The starting design was an antibody Fv modelled against an isochorismatase from Mycobacteriales, possibly a single domain of that protein. All structures and binding outcomes described here were computed, and none was measured.

Target sequence: MSSTVDRARIVRDVAEVLSMRAEQLGDDTDLTDEGLDSVRLMMLVEQWRADGADADFAELAEEQTVNAWVEVLCSR

Starting design: VH: QVQLVQSGAEVKKPGSSVKVSCKASGGTDDNFNIHWVRQAPGQGLEWIGRIAAIFDLANYNQKFKGRATITADKSTSTAYMELSSLRSEDTAVYYCARILRGYSNAFAYWGQGTLVTVSS VL: QIQLTQSPSSLSASVGDRVTITCSASSSITDLYWYQQKPGKAPKAWIYYASNLYSGVPSRFSGSGSGTDYTLTISSLQPEDFATYYCQQKYRLLSTFGGGTKVEIK

Backbone model:
Amino acid sequence: MSSTVDRARIVRDVAEVLSMRAEQLGDDTDLTDEGLDSVRLMMLVEQWRADGADADFAELAEEQTVNAWVEVLCSR
Amino acid sequence: QVQLVQSGAEVKKPGSSVKVSCKASGGTDDNFNIHWVRQAPGQGLEWIGRIAAIFDLANYNQKFKGRATITADKSTSTAYMELSSLRSEDTAVYYCARILRGYSNAFAYWGQGTLVTVSS
Amino acid sequence: QIQLTQSPSSLSASVGDRVTITCSASSSITDLYWYQQKPGKAPKAWIYYASNLYSGVPSRFSGSGSGTDYTLTISSLQPEDFATYYCQQKYRLLSTFGGGTKVEIK
Repeated sequence: MSSTVDRARIVRDVAEVLSMRAEQLGDDTDLTDEGLDSVRLMMLVEQWRADGADADFAELAEEQTVNAWVEVLCSR
Repeated sequence: QVQLVQSGAEVKKPGSSVKVSCKASGGTDDNFNIHWVRQAPGQGLEWIGRIAAIFDLANYNQKFKGRATITADKSTSTAYMELSSLRSEDTAVYYCARILRGYSNAFAYWGQGTLVTVSS
Repeated sequence: QIQLTQSPSSLSASVGDRVTITCSASSSITDLYWYQQKPGKAPKAWIYYASNLYSGVPSRFSGSGSGTDYTLTISSLQPEDFATYYCQQKYRLLSTFGGGTKVEIK
């Protein structure tokens, strides 16, 4: 089920919750510098869980970058 | 416009500590994250660390781990960088820096700098 | 941590010259930035994501590169380009700067 949440999906969903264009996000952009907060992170977690991903708030909060999240969500 | 105003210059003895403040004002960005960068006389830029006040999370350059402490007070929009066990090599101008959303995570705003001189 | 090596450490060139400076990373990166710093001033953001100019940066500046090797080029050096240029990378919430390249006008 986590295979339905890939890098392209993560980038698109992150850009949406941050009100950014996808091309403004680098793979190692610090998402907290772009406005990620607990509310927006929980929104992403709930959305990705609803689609079957093994998303965990505390785990994703440890390192808020696309690269870190792809590793957590897509490599396991 | 976003402005970053730092505390004044300090002269310190080796072995002591210094705490530099950085007050952020202006802007419509609700992001309160501050990065700290120093520059020794005639030398290059050196990233010290950053704080994401929203998550109460700080990350440090390994070189400063154990000596640098970065904190923030959201109620006053002020960040602090404390460097302990000062040595003469720590003499530098210390800058705080912040991004503006949409600048793709580059440091768009810099404080005026705080000269810290460590001498016996 | 990722190290950035800038080359050369300094250079002198004439007005109108094409100037190229390099930044090499110890491992592959994607988020490479350039800053301009004039004496006694804080650095200014100059180029983001290797090749994109910040607002107000003259079009004679360009950046390129990927992986470990990046360049900043000034196509026709002007007197106001006298400065030190730094590369910076970000990776996994950590950052480093290159050692800088001082550009002096002959």

Residues are numbered sequentially along each chain, and the binder's are marked heavy or light.

The Fv sat on an acidic surface of loops and helices. Heavy Asn31, Asn33, His35 and Arg50 made polar contacts across target Asp30, Thr32 and Asp33, while CDR-H3 gathered around target Glu34. Heavy Ile54 and Phe55 rested near target Asp37. The light chain covered the target from Gln24 to Asp30 and reached its Glu63 through CDR-L3. This was the first working design, the reference for each variant until a better one replaced it.

## Heavy H35N

The substitution heavy H35N left predicted binding about the same and was not kept. This CDR-H1 histidine had hydrogen-bonded to target Asp33, whereas the shorter asparagine made no lasting contact. The bond appeared dispensable, perhaps because heavy Asn33 also engaged that aspartate.

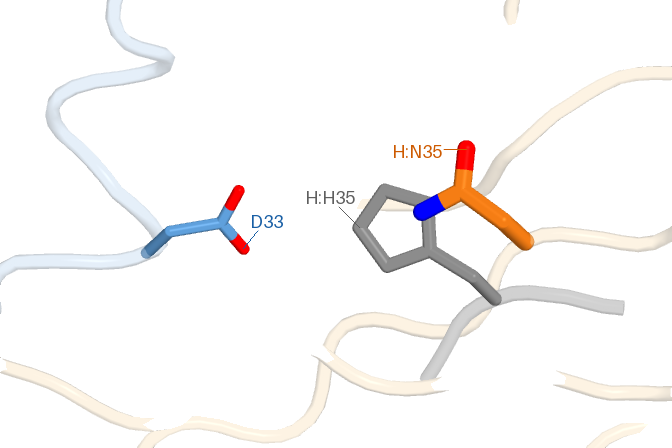
Heavy H35N beside target Asp33, with the old side chain gray, the new one orange and the target's residues blue. These views use one predicted model apiece and draw its polar contacts as dashes; the discussion ignores those that don't recur across predictions.

## Heavy N105H

Checked in silico, heavy N105H looked like an even trade, and the working design stood. In CDR-H3, asparagine had lain against target Thr29 and Asp30 and hydrogen-bonded to the Asp30 backbone and to Glu34. Histidine engaged only target Glu34, through packing and a hydrogen bond, which apparently sufficed.

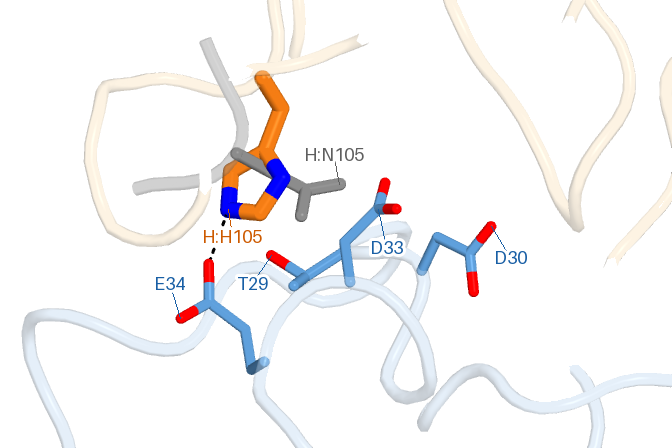
Heavy N105H with target Thr29, Asp30, Asp33 and Glu34.

## Heavy F55G + light L93Q

The variant heavy F55G + light L93Q was expected to bind more weakly than the working design and was set aside. The CDR-H2 phenylalanine had covered target Thr32, Asp37, Ser38 and Leu41, and the CDR-L3 leucine had met target Asp30, Glu63 and Thr65. The variant could not be placed reliably. Losing the ring was a plausible cause, though the substitutions were not separated.

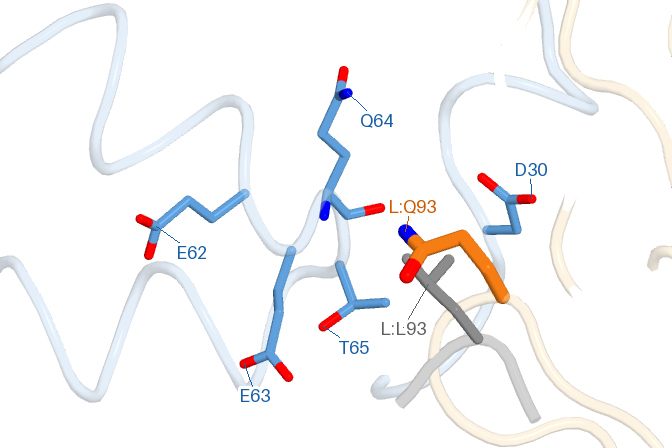
Light L93Q with target Asp30, Glu63 and Thr65.

## Heavy I99K

Heavy I99K was predicted to leave complex formation essentially unaffected and was not adopted. Lysine lay against target Asp33 as the CDR-H3 isoleucine had, without forming a salt bridge, while some contacts with target Thr29 and Asp30 lapsed elsewhere. Merely placing a positive charge near an acid brought no evident benefit.

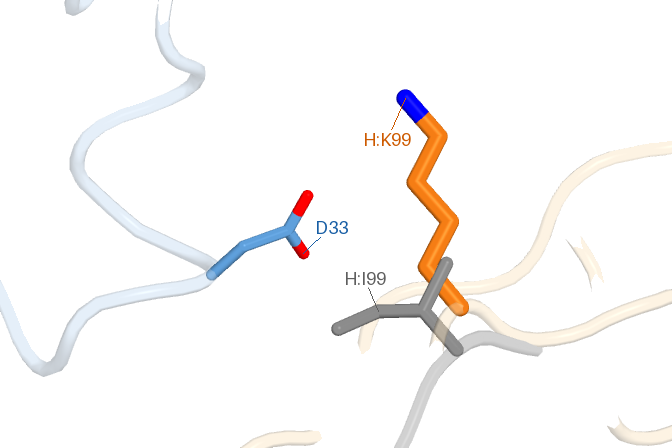
Heavy I99K beside target Asp33, with the old binder laid onto the new pose.

## Heavy I54D + light R92S

Relative to the working design, heavy I54D + light R92S was predicted to bind better, and both substitutions were carried forward. Heavy Asp54 stayed against target Asp37 and added a hydrogen bond to the backbone of target Ser38, which an isoleucine side chain cannot make. Light Ser92 gave up arginine's salt bridges to target Glu63 and Glu71 and its contacts with Asp28 and Ala68, making a hydrogen bond to Glu63 instead. Either substitution, or both, could have supplied the gain.

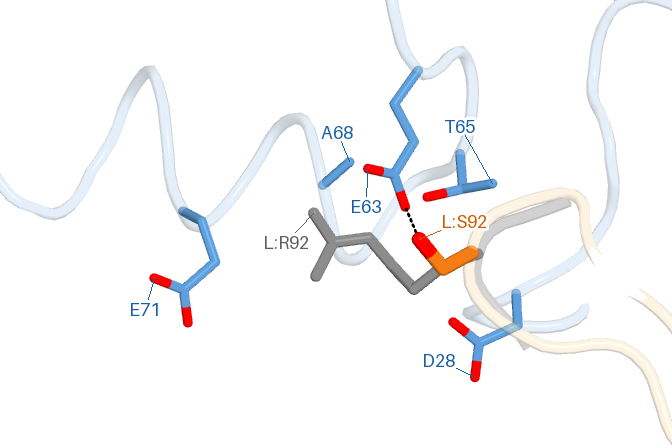
Light R92S with target Asp28, Glu63, Ala68 and Glu71.

## Heavy F55V

The substitution heavy F55V brought a decline in predicted binding and was dropped. Phenylalanine now lay among target Thr32, Leu36, Asp37, Ser38, Leu41, Ala61 and Gln64. Valine only grazed target Gln64, and heavy Ala52 lost contact with target Thr32. Though hydrophobic, valine was probably too short to fill the site.

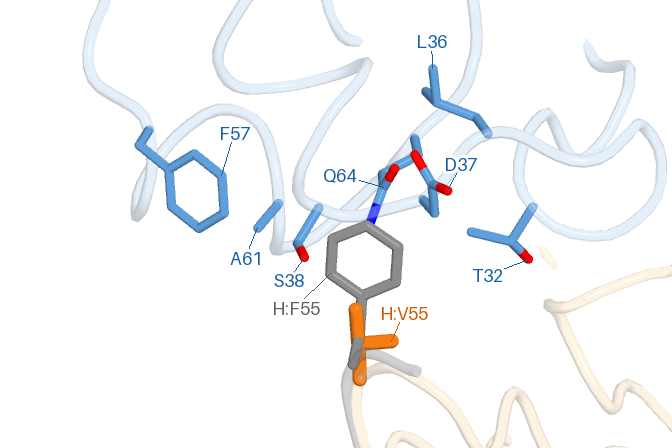
Heavy F55V with target Thr32, Leu36, Ser38, Ala61 and Gln64.

## Heavy A52H + heavy N105R

In silico, heavy A52H + heavy N105R looked like a severe downgrade and was rejected. Alanine had rested on target Thr32, and asparagine had engaged target Thr29, Asp30 and Glu34. No dependable arrangement of the complex emerged. Both replacements were larger and may have crowded the interface, but neither could be blamed individually.

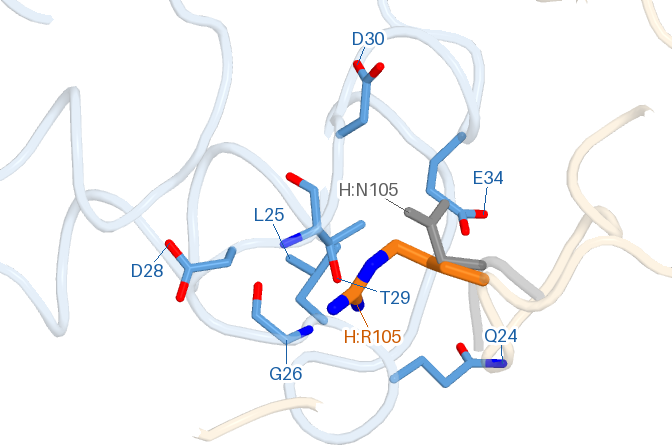
Heavy N105R near target Thr29, Asp30 and Glu34, with the variant laid onto the earlier design's pose.

## Light L93S

The light L93S variant was expected to bind more tightly and became the working design. Leucine had pressed against target Asp30 and Glu63, whereas serine only brushed Asp30. Neighboring light Ser92 gained a backbone-to-backbone hydrogen bond with target Asp28 and packing against Glu63, although hydrogen bonds to target Gln24 and Glu34 were lost elsewhere. Removing a nonpolar group from between carboxylates may have let CDR-L3 settle more favorably.

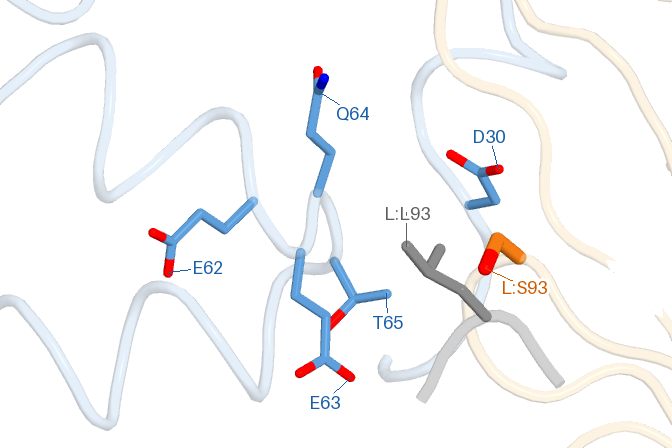
Light L93S with target Asp30 and Glu63.

## Heavy D54S + light T30D

Heavy D54S + light T30D was predicted to disfavor complex formation and was not kept. Heavy Ser54 retained the hydrogen bond to the backbone of target Ser38 but lost the one aspartate had by then made to its side chain. In CDR-L1, light Asp30 replaced an unengaged threonine and put negative charge near target Asp28. Either effect could have hurt, even though heavy Asp30 no longer sat close to the like-charged target Asp37.

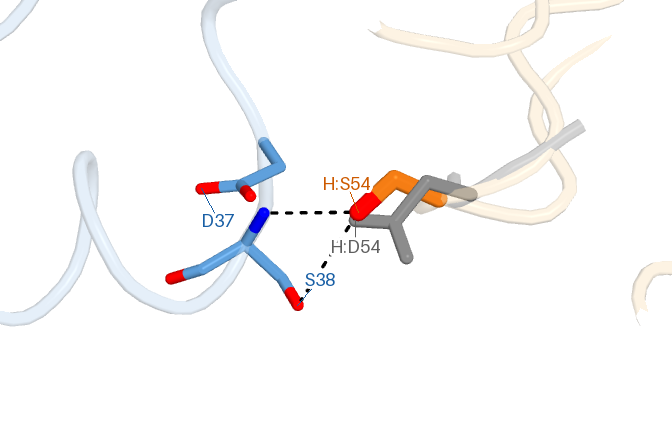
Heavy D54S with target Asp37 and Ser38.

## Heavy F55P + heavy G102Q

Against the working design, heavy F55P + heavy G102Q was computed to bind far worse and was discarded. It removed the ring, whose contacts now included target Phe57, and a CDR-H3 glycine whose backbone had hydrogen-bonded to target Glu34. With no trustworthy pose to inspect, lost packing and altered loop shapes remained only possible explanations.

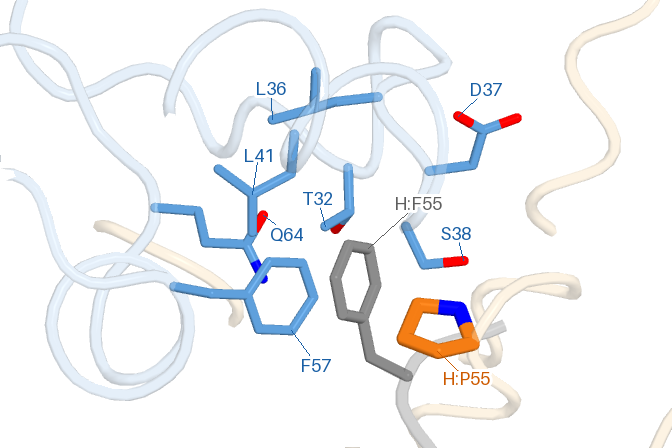
Heavy F55P with target Thr32, Leu36, Leu41 and Phe57.

## Heavy F55L

The substitution heavy F55L produced a steep decline in predicted binding, so phenylalanine stayed. Leucine reached only target Ser38 and Gln64, abandoning the nonpolar Leu36, Leu41 and Phe57. Heavy Arg101 also came near the like-charged target Arg40. Even a sizeable aliphatic side chain seemed unable to replace the flat ring.

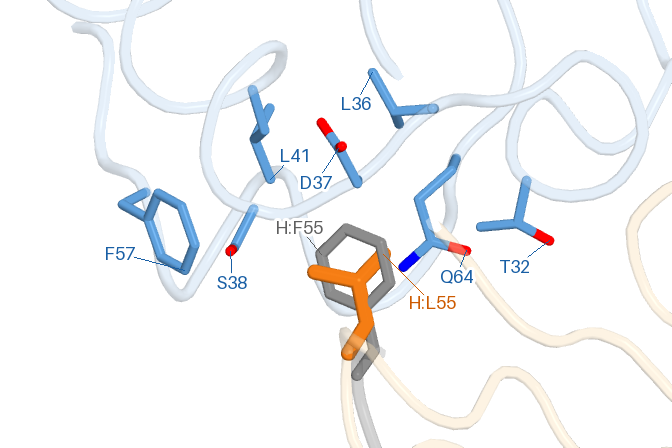
Heavy F55L with target Leu36, Ser38, Leu41, Phe57 and Gln64.

## Light D31E

Examined in silico, light D31E looked like an upgrade and was carried forward. This CDR-L1 residue kept its hydrogen bond to target Thr29 and now also packed against it. The extra methylene probably improved the fit while preserving the carboxylate.

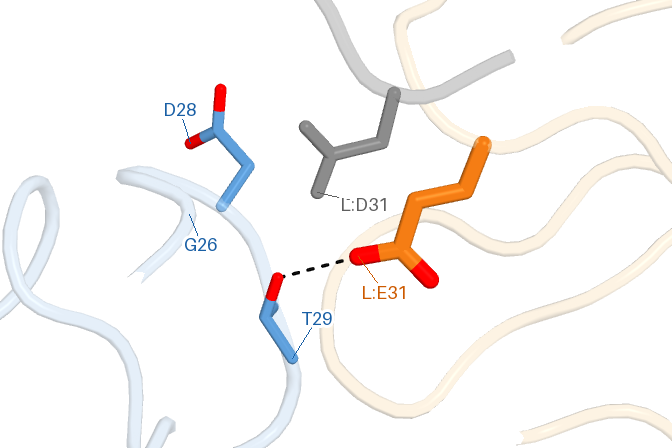
Light D31E with target Gly26, Asp28 and Thr29.

## Heavy D54V + heavy L57I

The variant heavy D54V + heavy L57I was expected to bind far more weakly and was set aside. Valine still touched target Asp37 but lost the hydrogen bonds to Ser38. Farther along CDR-H2, isoleucine exchanged leucine's contact with target Glu62 for glancing ones with Ala61 and Gln64. The result fitted a role for bonding to target Ser38 without isolating it.

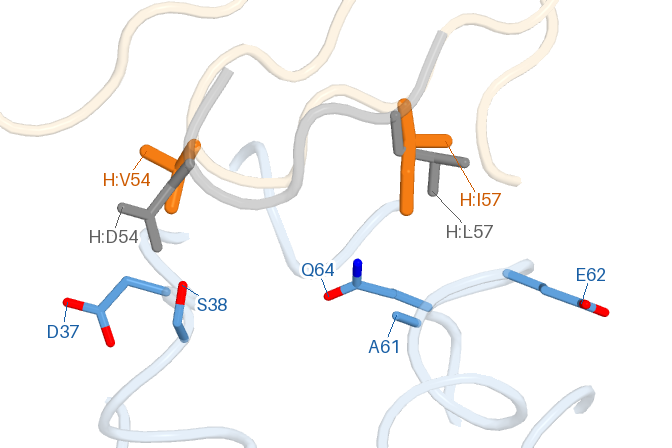
Heavy D54V + heavy L57I with target Asp37, Ser38, Ala61, Glu62 and Gln64.

## Heavy F55K

Heavy F55K was predicted to disfavor complex formation strongly and was rejected. The ring had nestled among target Leu36, Leu41, Phe57 and their neighbors, and with lysine the binder found no convincing placement. A flexible, charged side chain presumably suited this partly nonpolar site poorly, despite the target's overall acidity.

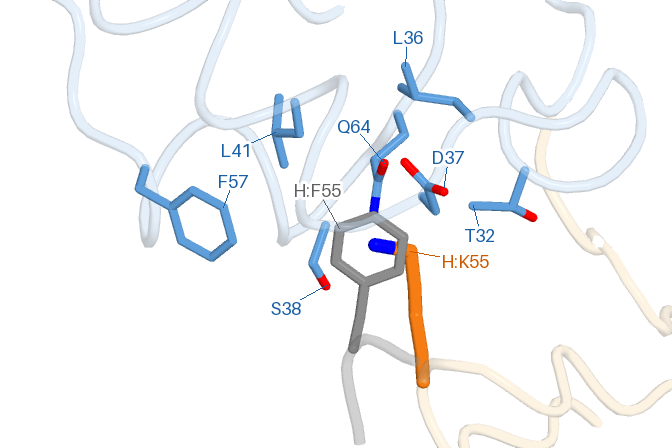
Heavy F55K with target Leu36, Asp37, Leu41 and Phe57.

## Heavy R101E

Relative to the working design, heavy R101E was modelled as binding far worse and was dropped. The CDR-H3 arginine had hydrogen-bonded to the backbones of target Leu18 and Glu34 and lain along Glu34 and Gly35. The variant's pose was uncertain, but glutamate could not have donated those bonds and was probably repelled by the nearby acids.

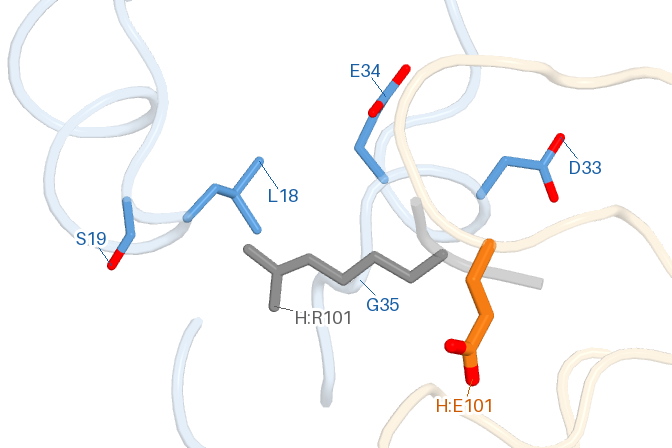
Heavy R101E near target Leu18, Glu34 and Gly35, with the variant laid onto the earlier design's pose.

## Light S93L

The reversion light S93L caused a large decline in predicted binding and was not kept. Leucine again pressed on target Asp30 and Glu63, where serine had made little contact. Light Ser92 lost its backbone bond with target Asp28, and light Lys90 its salt bridge with target Asp33. New CDR-L1 contacts with target Asp28 and Thr29 apparently did not compensate, supporting the inference that serine helped through its neighbors.

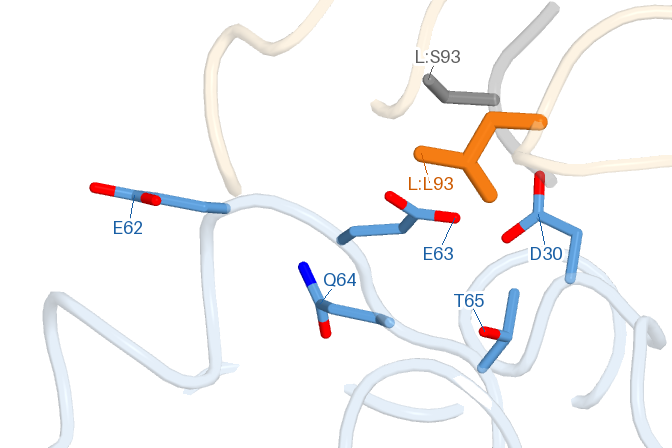
Light S93L with target Asp30 and Glu63.

## What the target wanted

The best design carried heavy I54D + light D31E + light R92S + light L93S. It was predicted to bind far better than the start, with a confidently modelled interface.

Final design: VH: QVQLVQSGAEVKKPGSSVKVSCKASGGTDDNFNIHWVRQAPGQGLEWIGRIAADFDLANYNQKFKGRATITADKSTSTAYMELSSLRSEDTAVYYCARILRGYSNAFAYWGQGTLVTVSS VL: QIQLTQSPSSLSASVGDRVTITCSASSSITELYWYQQKPGKAPKAWIYYASNLYSGVPSRFSGSGSGTDYTLTISSLQPEDFATYYCQQKYSSLSTFGGGTKVEIK

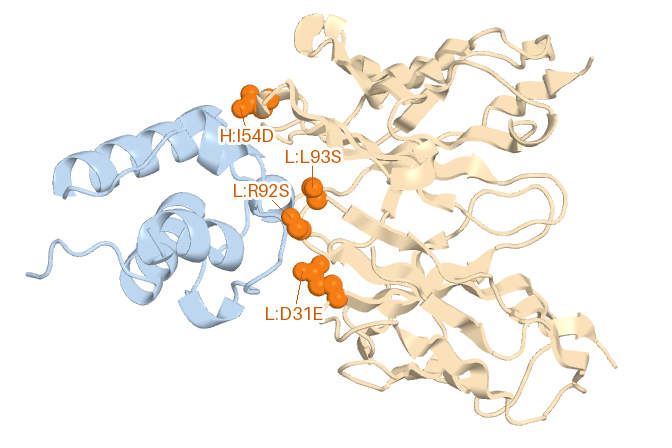
The whole final complex, with the target pale blue, the binder pale orange and the side chains that differ from the start as orange spheres.

The predictions favored phenylalanine at heavy 55, spread across the site lined by target Leu36, Leu41 and Phe57, and arginine at heavy 101, donating hydrogen bonds to the target backbone. Aspartate at heavy 54, bonded to target Ser38, also appeared favorable, though it was only ever changed alongside another residue. Heavy Asn31, Asn33 and Arg50 and light Lys90 supplied polar contacts around target Asp30, Thr32 and Asp33 but were never varied.

On the light chain, the predictions preferred glutamate at 31, reaching target Thr29, and a small polar serine at 93. Serine at light 92 fitted well, without being tested alone. Heavy 35, 99 and 105 each tolerated a replacement without gain.

The clearest things to avoid were aliphatic or charged replacements for the ring at heavy 55, an acid at heavy 101, and leucine between the target's carboxylates at light 93. Acidic as this surface was, local fit and hydrogen bonding seemed better guides to predicted binding than net charge.